# Side-chain replacements in a minibinder directed at a polymerase beta nucleotidyltransferase domain

The target was a polymerase beta nucleotidyltransferase domain-containing protein from Bacteria candidate phyla.

Target sequence: MNKKPTIKQKDIQAIVKKIAENYKPEKIYLFGSFAWGKPTYDSDVDLFIIKQTNKDRLSRDIEVQRIIKGILPVDSLVYTPNEVESRLGLGDFFIQDIINKGKIIYERTT

Starting binder sequence: MSLDELIEFERKLIRHFDYQDANGLRFALKELARGVASGDVEAALESVEKLKKYLELVEKASAGASEELEKLFKKMYELIRKMREEVEKLQ

The two are predicted to dock like this:
Amino acid sequence: MNKKPTIKQKDIQAIVKKIAENYKPEKIYLFGSFAWGKPTYDSDVDLFIIKQTNKDRLSRDIEVQRIIKGILPVDSLVYTPNEVESRLGLGDFFIQDIINKGKIIYERTT
Amino acid sequence: MSLDELIEFERKLIRHFDYQDANGLRFALKELARGVASGDVEAALESVEKLKKYLELVEKASAGASEELEKLFKKMYELIRKMREEVEKLQ
Repeated sequence: MNKKPTIKQKDIQAIVKKIAENYKPEKIYLFGSFAWGKPTYDSDVDLFIIKQTNKDRLSRDIEVQRIIKGILPVDSLVYTPNEVESRLGLGDFFIQDIINKGKIIYERTT
Repeated sequence: MSLDELIEFERKLIRHFDYQDANGLRFALKELARGVASGDVEAALESVEKLKKYLELVEKASAGASEELEKLFKKMYELIRKMREEVEKLQ
């Protein structure tokens, strides 16, 4: 089975730089197989993006996907800082795993 | 294979919940499908267990479950059990 090229860390770093420059989030975590598992030829790059914004979820997704322009198969989630705090307060295991096991690959300096 | 049914019923279930409540469930199912497709039995089993944990979390988040929603949860748990058995047979 001939599939798309292997995604490398430098490819991930390049797309994260584009997101950082154009979307200006607070922080980006890499999670999923590229952070804590064994990526395969059909693995998506899983990015968790923390961005202060008043926009709804769909608008956030559209903005990020427009920046990526399909360069990599990226599955992104965009939460605000308050949403992250709220989910952690609810005991959301998914968010806990990202924060505890994920890799911070971008963080805005203040 | 039970995976197709699991995907179908997960779609029916998550319509009842906020997107953020369902994200863990979506991720675990995606990882299960990937593990099955790649033959990675250990990853698939781990994903099955996470899928069950996230389903339990979503179930706790439901307020006053309707009869329809209860049936969806029961079906999801049944499919997860079947999926675990199917993945275990690949070892």

Binding was never measured; all structures and outcomes described here were computed.

1. It seemed that Arg34→Tyr + Tyr54→Trp, placed in the starting template, was unfavorable to predicted binding. In binder helix 2, Arg34 had rested against target Ser43, which the tyrosine only grazed. In helix 3, Tyr54 had lain against target Phe93 and Phe94, whereas tryptophan kept only Phe93. Either loss could have been responsible, and neither replacement was retained.

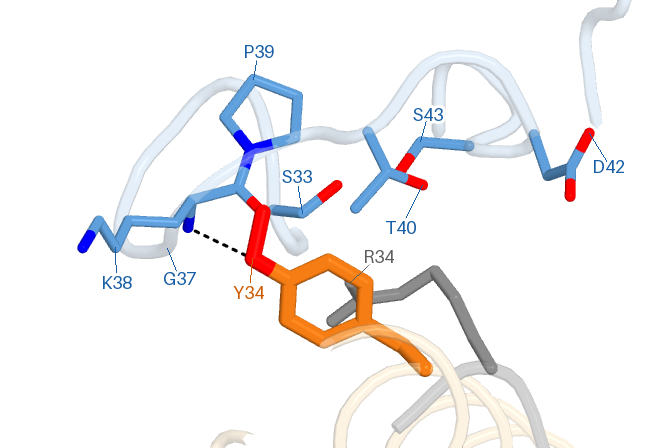
Arg34→Tyr near target Ser33, Lys38, Thr40 and Ser43, with the old side chain gray, the new one orange and target residues blue. Here and below, any dashes link polar atoms that lie close in one sampled model; the text counts only contacts that most of the models share.

2. With regard to Asp21→Tyr, predicted binding improved. This helix 2 position exchanged a salt bridge with target Arg87 for packing against the same residue, plausibly because an aromatic ring suits arginine's flat, charged head. Binder Tyr54 also gained packing and a hydrogen bond with target Asp92, although binder Gln20 lost target Glu83 and binder Asn23 lost target Phe94. This variant became the template.

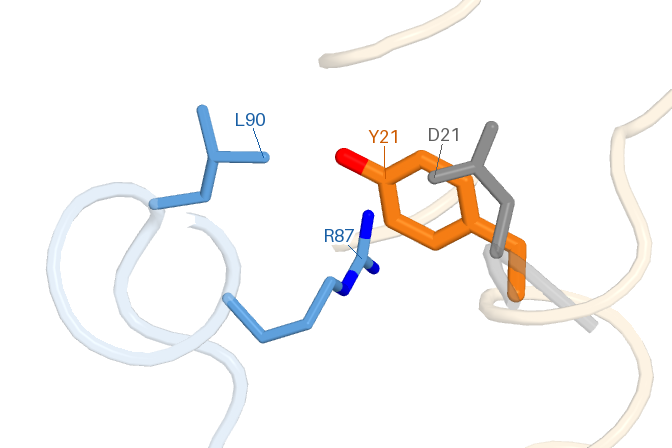
Asp21→Tyr beside target Arg87 and Leu90.

3. Taken on its own, Lys53→Arg appeared neutral for modelled binding. Both side chains lay against target Phe93 from helix 3, and their shared length, flexibility and positive charge probably made them interchangeable. The template kept lysine.

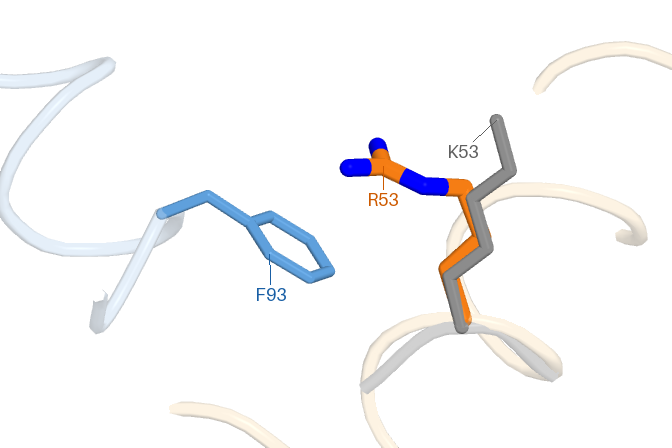
Lys53→Arg beside target Phe93.

4. For the binder carrying Lys30→Leu, predicted association was strongly disfavored relative to the template. From helix 2, Lys30 had formed salt bridges with Asp46 and Asp75 on the target's strands. With leucine, the binder could not be placed reliably. A short hydrocarbon cannot compensate these acidic groups, which suggested that the charge pairing anchored the interface. Lysine was retained.

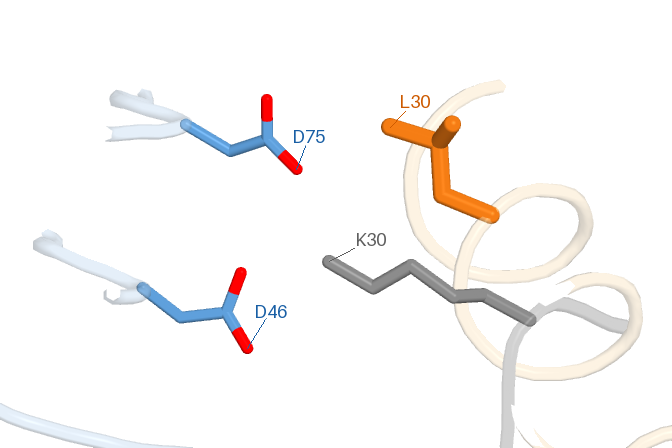
Lys30→Leu with target Asp46 and Asp75.

5. With Leu57→Gln, the predicted affinity fell. The helix 3 leucine had only brushed the target from Leu90 to Phe93, while glutamine lay against Asp92 and Phe93 and hydrogen-bonded to the Phe93 backbone. Binder Lys30 also gained a salt bridge with target Asp44. However, binder Tyr54 lost its contacts with target Asp92, and binder Lys50 its salt bridge with target Asp97. These losses may have outweighed the gains, and the template kept leucine.

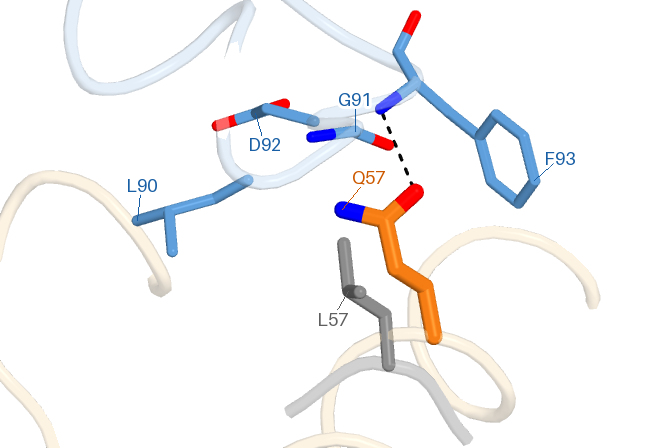
Leu57→Gln beside target Leu90, Gly91, Asp92 and Phe93.

6. The computed effect of Tyr54→His was strongly unfavorable for binding. Histidine preserved the contacts with target Phe93 and Phe94 but neither touched nor hydrogen-bonded to Asp92. Tyrosine probably suited this site because it could cover the aromatic patch while extending a hydroxyl to the adjoining acidic loop residue. It remained in the template.

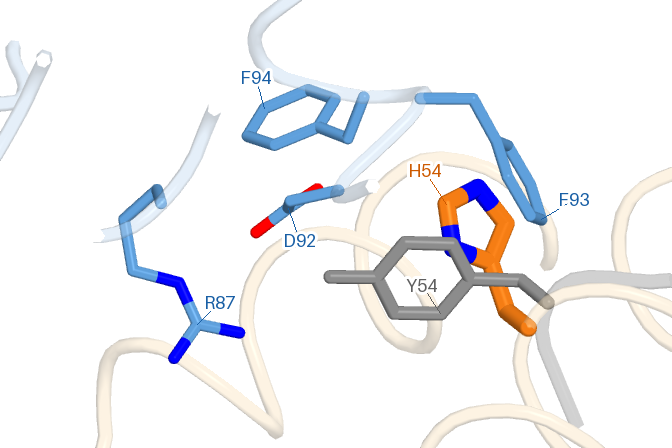
Tyr54→His among target Arg87, Asp92, Phe93 and Phe94.

7. Arg34→Gln, when placed in the template, seemed inconsequential for predicted binding. Here the arginine had lain against target Ser33 and hydrogen-bonded to the backbone of Lys38. Glutamine barely reached Ser33, while binder Glu31 gained a hydrogen bond to target Trp36. The arginine's contacts were apparently dispensable or compensated, and the template was unchanged.

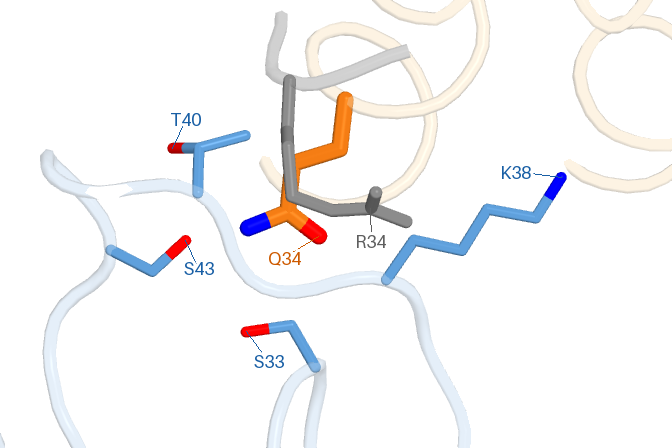
Arg34→Gln near target Ser33, Lys38, Thr40 and Ser43.

8. As for Arg34→Asn, predicted binding was essentially unaffected. The shorter amide also gave up target Ser33 and Lys38, making only glancing contact with Thr40 and Ser43. Since no compensating bond appeared, position 34 probably contributed little. Arginine stayed.

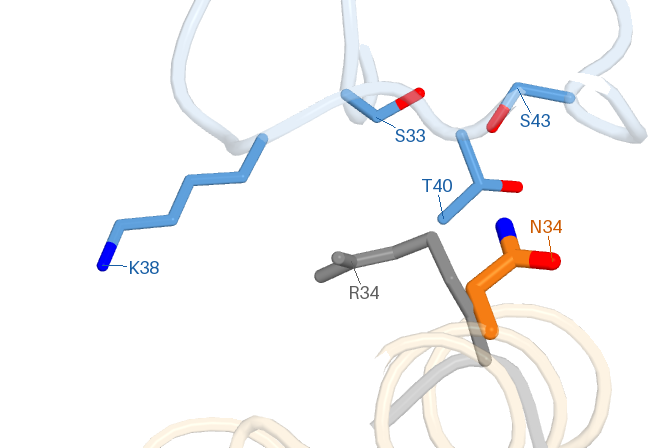
Arg34→Asn near target Ser33, Lys38, Thr40 and Ser43.

9. Taken together, Tyr19→Lys + Asn23→Leu appeared to disfavor modelled binding severely. In helix 2, Tyr19 had lain against target Arg57, while Asn23 had touched target Leu77 and hydrogen-bonded to Tyr79. The variant yielded no dependable binding arrangement. Lysine might have been repelled by Arg57, and leucine could not supply the hydrogen bond, but their effects could not be separated. Both were discarded.

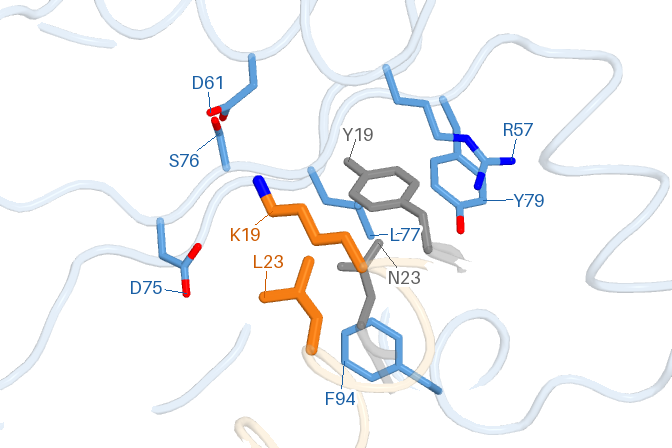
Tyr19→Lys + Asn23→Leu with target Arg57, Asp61, Leu77, Tyr79 and Phe94.

10. For the binder carrying Phe27→Leu, association was predicted to be much less favorable than for the template. Phe27 had projected from helix 2 into a largely aromatic site formed by target Phe31, Gly32, Trp36 and Phe94. With leucine, the binder's position became uncertain. Hydrophobicity alone thus seemed insufficient, the site probably requiring the size and flat face of a ring. Phenylalanine was kept.

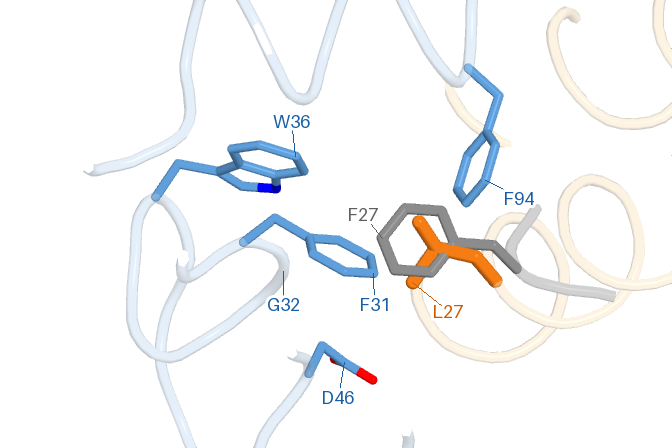
Phe27→Leu with target Phe31, Gly32, Trp36, Asp46 and Phe94.

11. With Lys53→Phe, the expected affinity fell sharply. Phenylalanine lay against target Phe93 just as lysine had, so the contacts did not explain the result. Because arginine had been tolerated, positive charge or flexibility may have mattered at this position. The template again kept lysine.

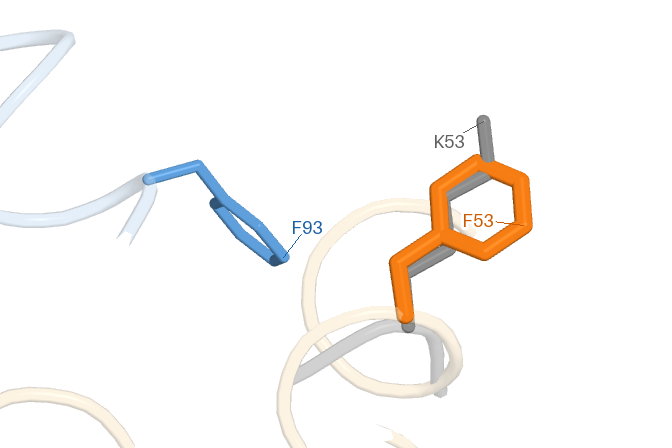
Lys53→Phe beside target Phe93.

12. The computed effect of Gln20→Phe + Ala37→Lys was favorable for binding. In helix 2, phenylalanine retained glutamine's contacts with target Tyr79 and Arg87 and added Glu83, while binder Tyr19 gained contact with Tyr79. Position 37 made no persistent target contact with either side chain. Fuller aromatic packing around Tyr79 was a plausible explanation, although neither replacement was tested alone. Both entered the template.

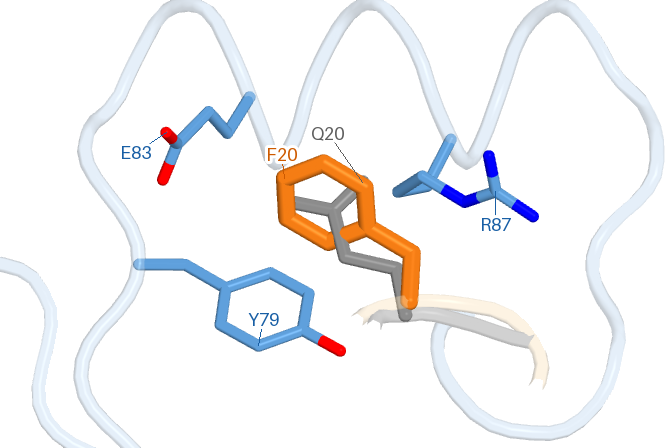
Gln20→Phe beside target Tyr79, Glu83 and Arg87.

13. It seemed that Gly24→Phe, placed in the new template, was highly unfavorable to predicted binding. The helix 2 glycine had scarcely met target Phe94, whereas the ring contacted both Phe93 and Phe94. Binder Arg26 gained a salt bridge with target Asp75, but binder Phe27 shifted from target Gly32 and Trp36 toward Asp46 and Asp75, and binder Tyr21 lost target Arg87. The added bulk probably pushed the helix out of its seat. Glycine was retained.

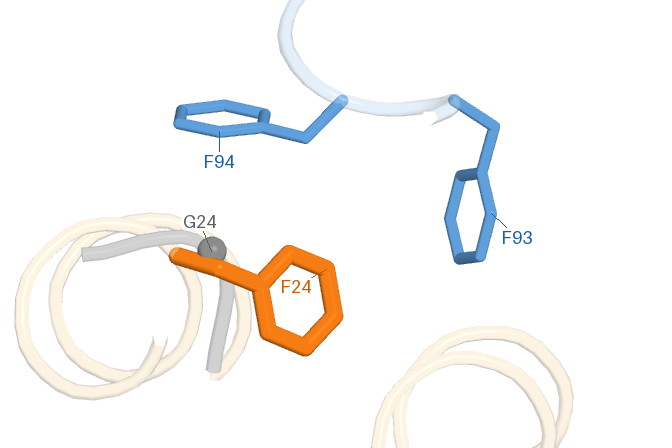
Gly24→Phe beside target Phe93 and Phe94.

14. In the case of Phe20→Leu, predicted binding suffered greatly. Leucine still touched target Tyr79, Glu83 and Arg87, but binder Tyr19 lost Tyr79, and binder Leu57 moved from target Phe93 to Asp92. These shifts only partly accounted for so large a decline; a broad ring may have fitted between Tyr79 and Arg87 better than a branched chain. The template kept phenylalanine.

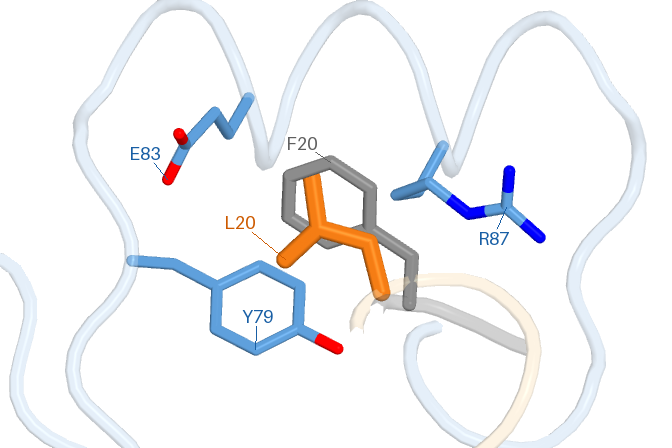
Phe20→Leu beside target Tyr79, Glu83 and Arg87.

15. In combination, Tyr21→Ala + Asn23→Asp appeared to disfavor modelled binding strongly. Alanine left almost none of the packing against target Arg87. Aspartate kept the contact with target Leu77 and the hydrogen bond to Tyr79, adding contact with Phe94 and a salt bridge with Arg57. However, binder Arg26 came close to the like-charged target Arg57, binder Tyr19 lost target Tyr79, and binder Tyr54 lost target Asp92. The cost could not be assigned to either replacement, and neither was adopted.

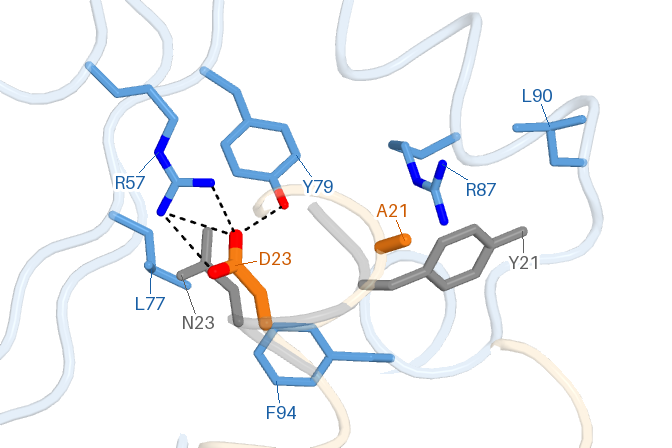
Tyr21→Ala + Asn23→Asp with target Arg57, Leu77, Tyr79, Arg87, Leu90 and Phe94.

16. For the binder carrying Phe20→His + Leu57→Ala, predicted association was heavily disfavored relative to the template. Histidine hydrogen-bonded to target Arg57 and Tyr79 and still lay against Tyr79 and Arg87, but lost Glu83. Alanine kept leucine's contact with target Phe93. Binder Tyr54 left target Asp92 to hydrogen-bond with Asp97, which also paired with binder Lys53. The new polar contacts apparently did not repay the losses, whichever replacement was responsible, and the template was unchanged.

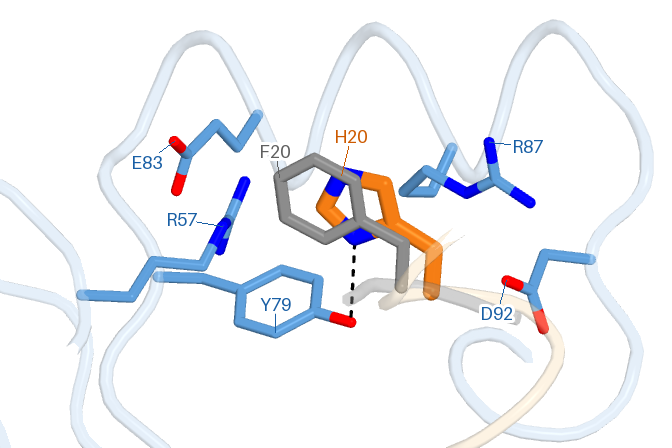
Phe20→His among target Arg57, Tyr79, Glu83, Arg87 and Asp92.

17. With Arg34→Gln, now in the template containing Phe20 and Lys37, the predicted affinity stayed about where it was. Both side chains only skimmed target Ser33 and Ser43. Binder Lys30 gained a salt bridge with target Asp44, and binder Glu31 traded its proximity to the like-charged target Asp46 for a hydrogen bond to Trp36. These seemingly helpful changes brought no clear benefit, and arginine was retained.

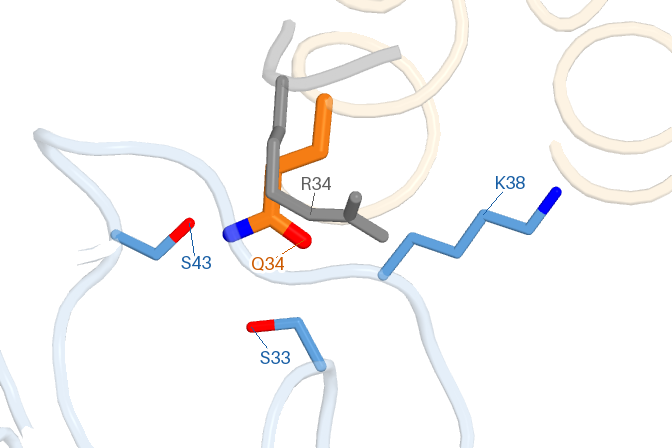
Arg34→Gln near target Ser33, Lys38 and Ser43.

The best design overall was variant 12, which carried Gln20→Phe + Asp21→Tyr + Ala37→Lys. It was predicted to bind far better than the starting design, and its interface was modelled with confidence.

Final binder sequence: MSLDELIEFERKLIRHFDYFYANGLRFALKELARGVKSGDVEAALESVEKLKKYLELVEKASAGASEELEKLFKKMYELIRKMREEVEKLQ

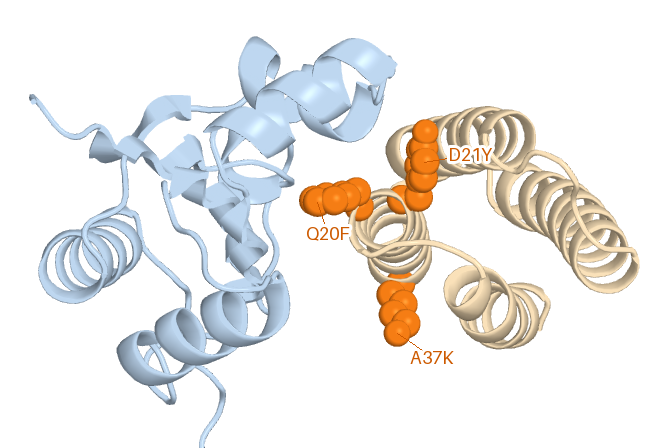
The final complex, with the target pale blue, the binder pale orange and side chains differing from the start shown as orange spheres.

The predictions favored a binder whose helix 2 presented aromatic rings and a well-placed positive charge. Phe27 occupied the site bounded by target Phe31, Gly32, Trp36 and Phe94, Lys30 paired with target Asp46 and Asp75, and Phe20 and Tyr21 together covered target Tyr79, Glu83 and Arg87. Binder Tyr19, against target Arg57 and Tyr79, and binder Asn23, hydrogen-bonded to Tyr79, also seemed worth keeping, although neither was varied alone. On helix 3, the preference was for tyrosine at 54, linking target Asp92 to Phe93 and Phe94, with lysine or arginine at 53 and leucine at 57 beside Phe93. Position 34 accepted arginine, glutamine or asparagine.

The predictions argued against leucine at binder positions 20, 27 or 30, a bulky ring in place of Gly24, phenylalanine at 53, histidine at 54 and glutamine at 57. Added hydrogen bonds or salt bridges did not help in variants that also dislodged Phe27 or separated Tyr54 from target Asp92.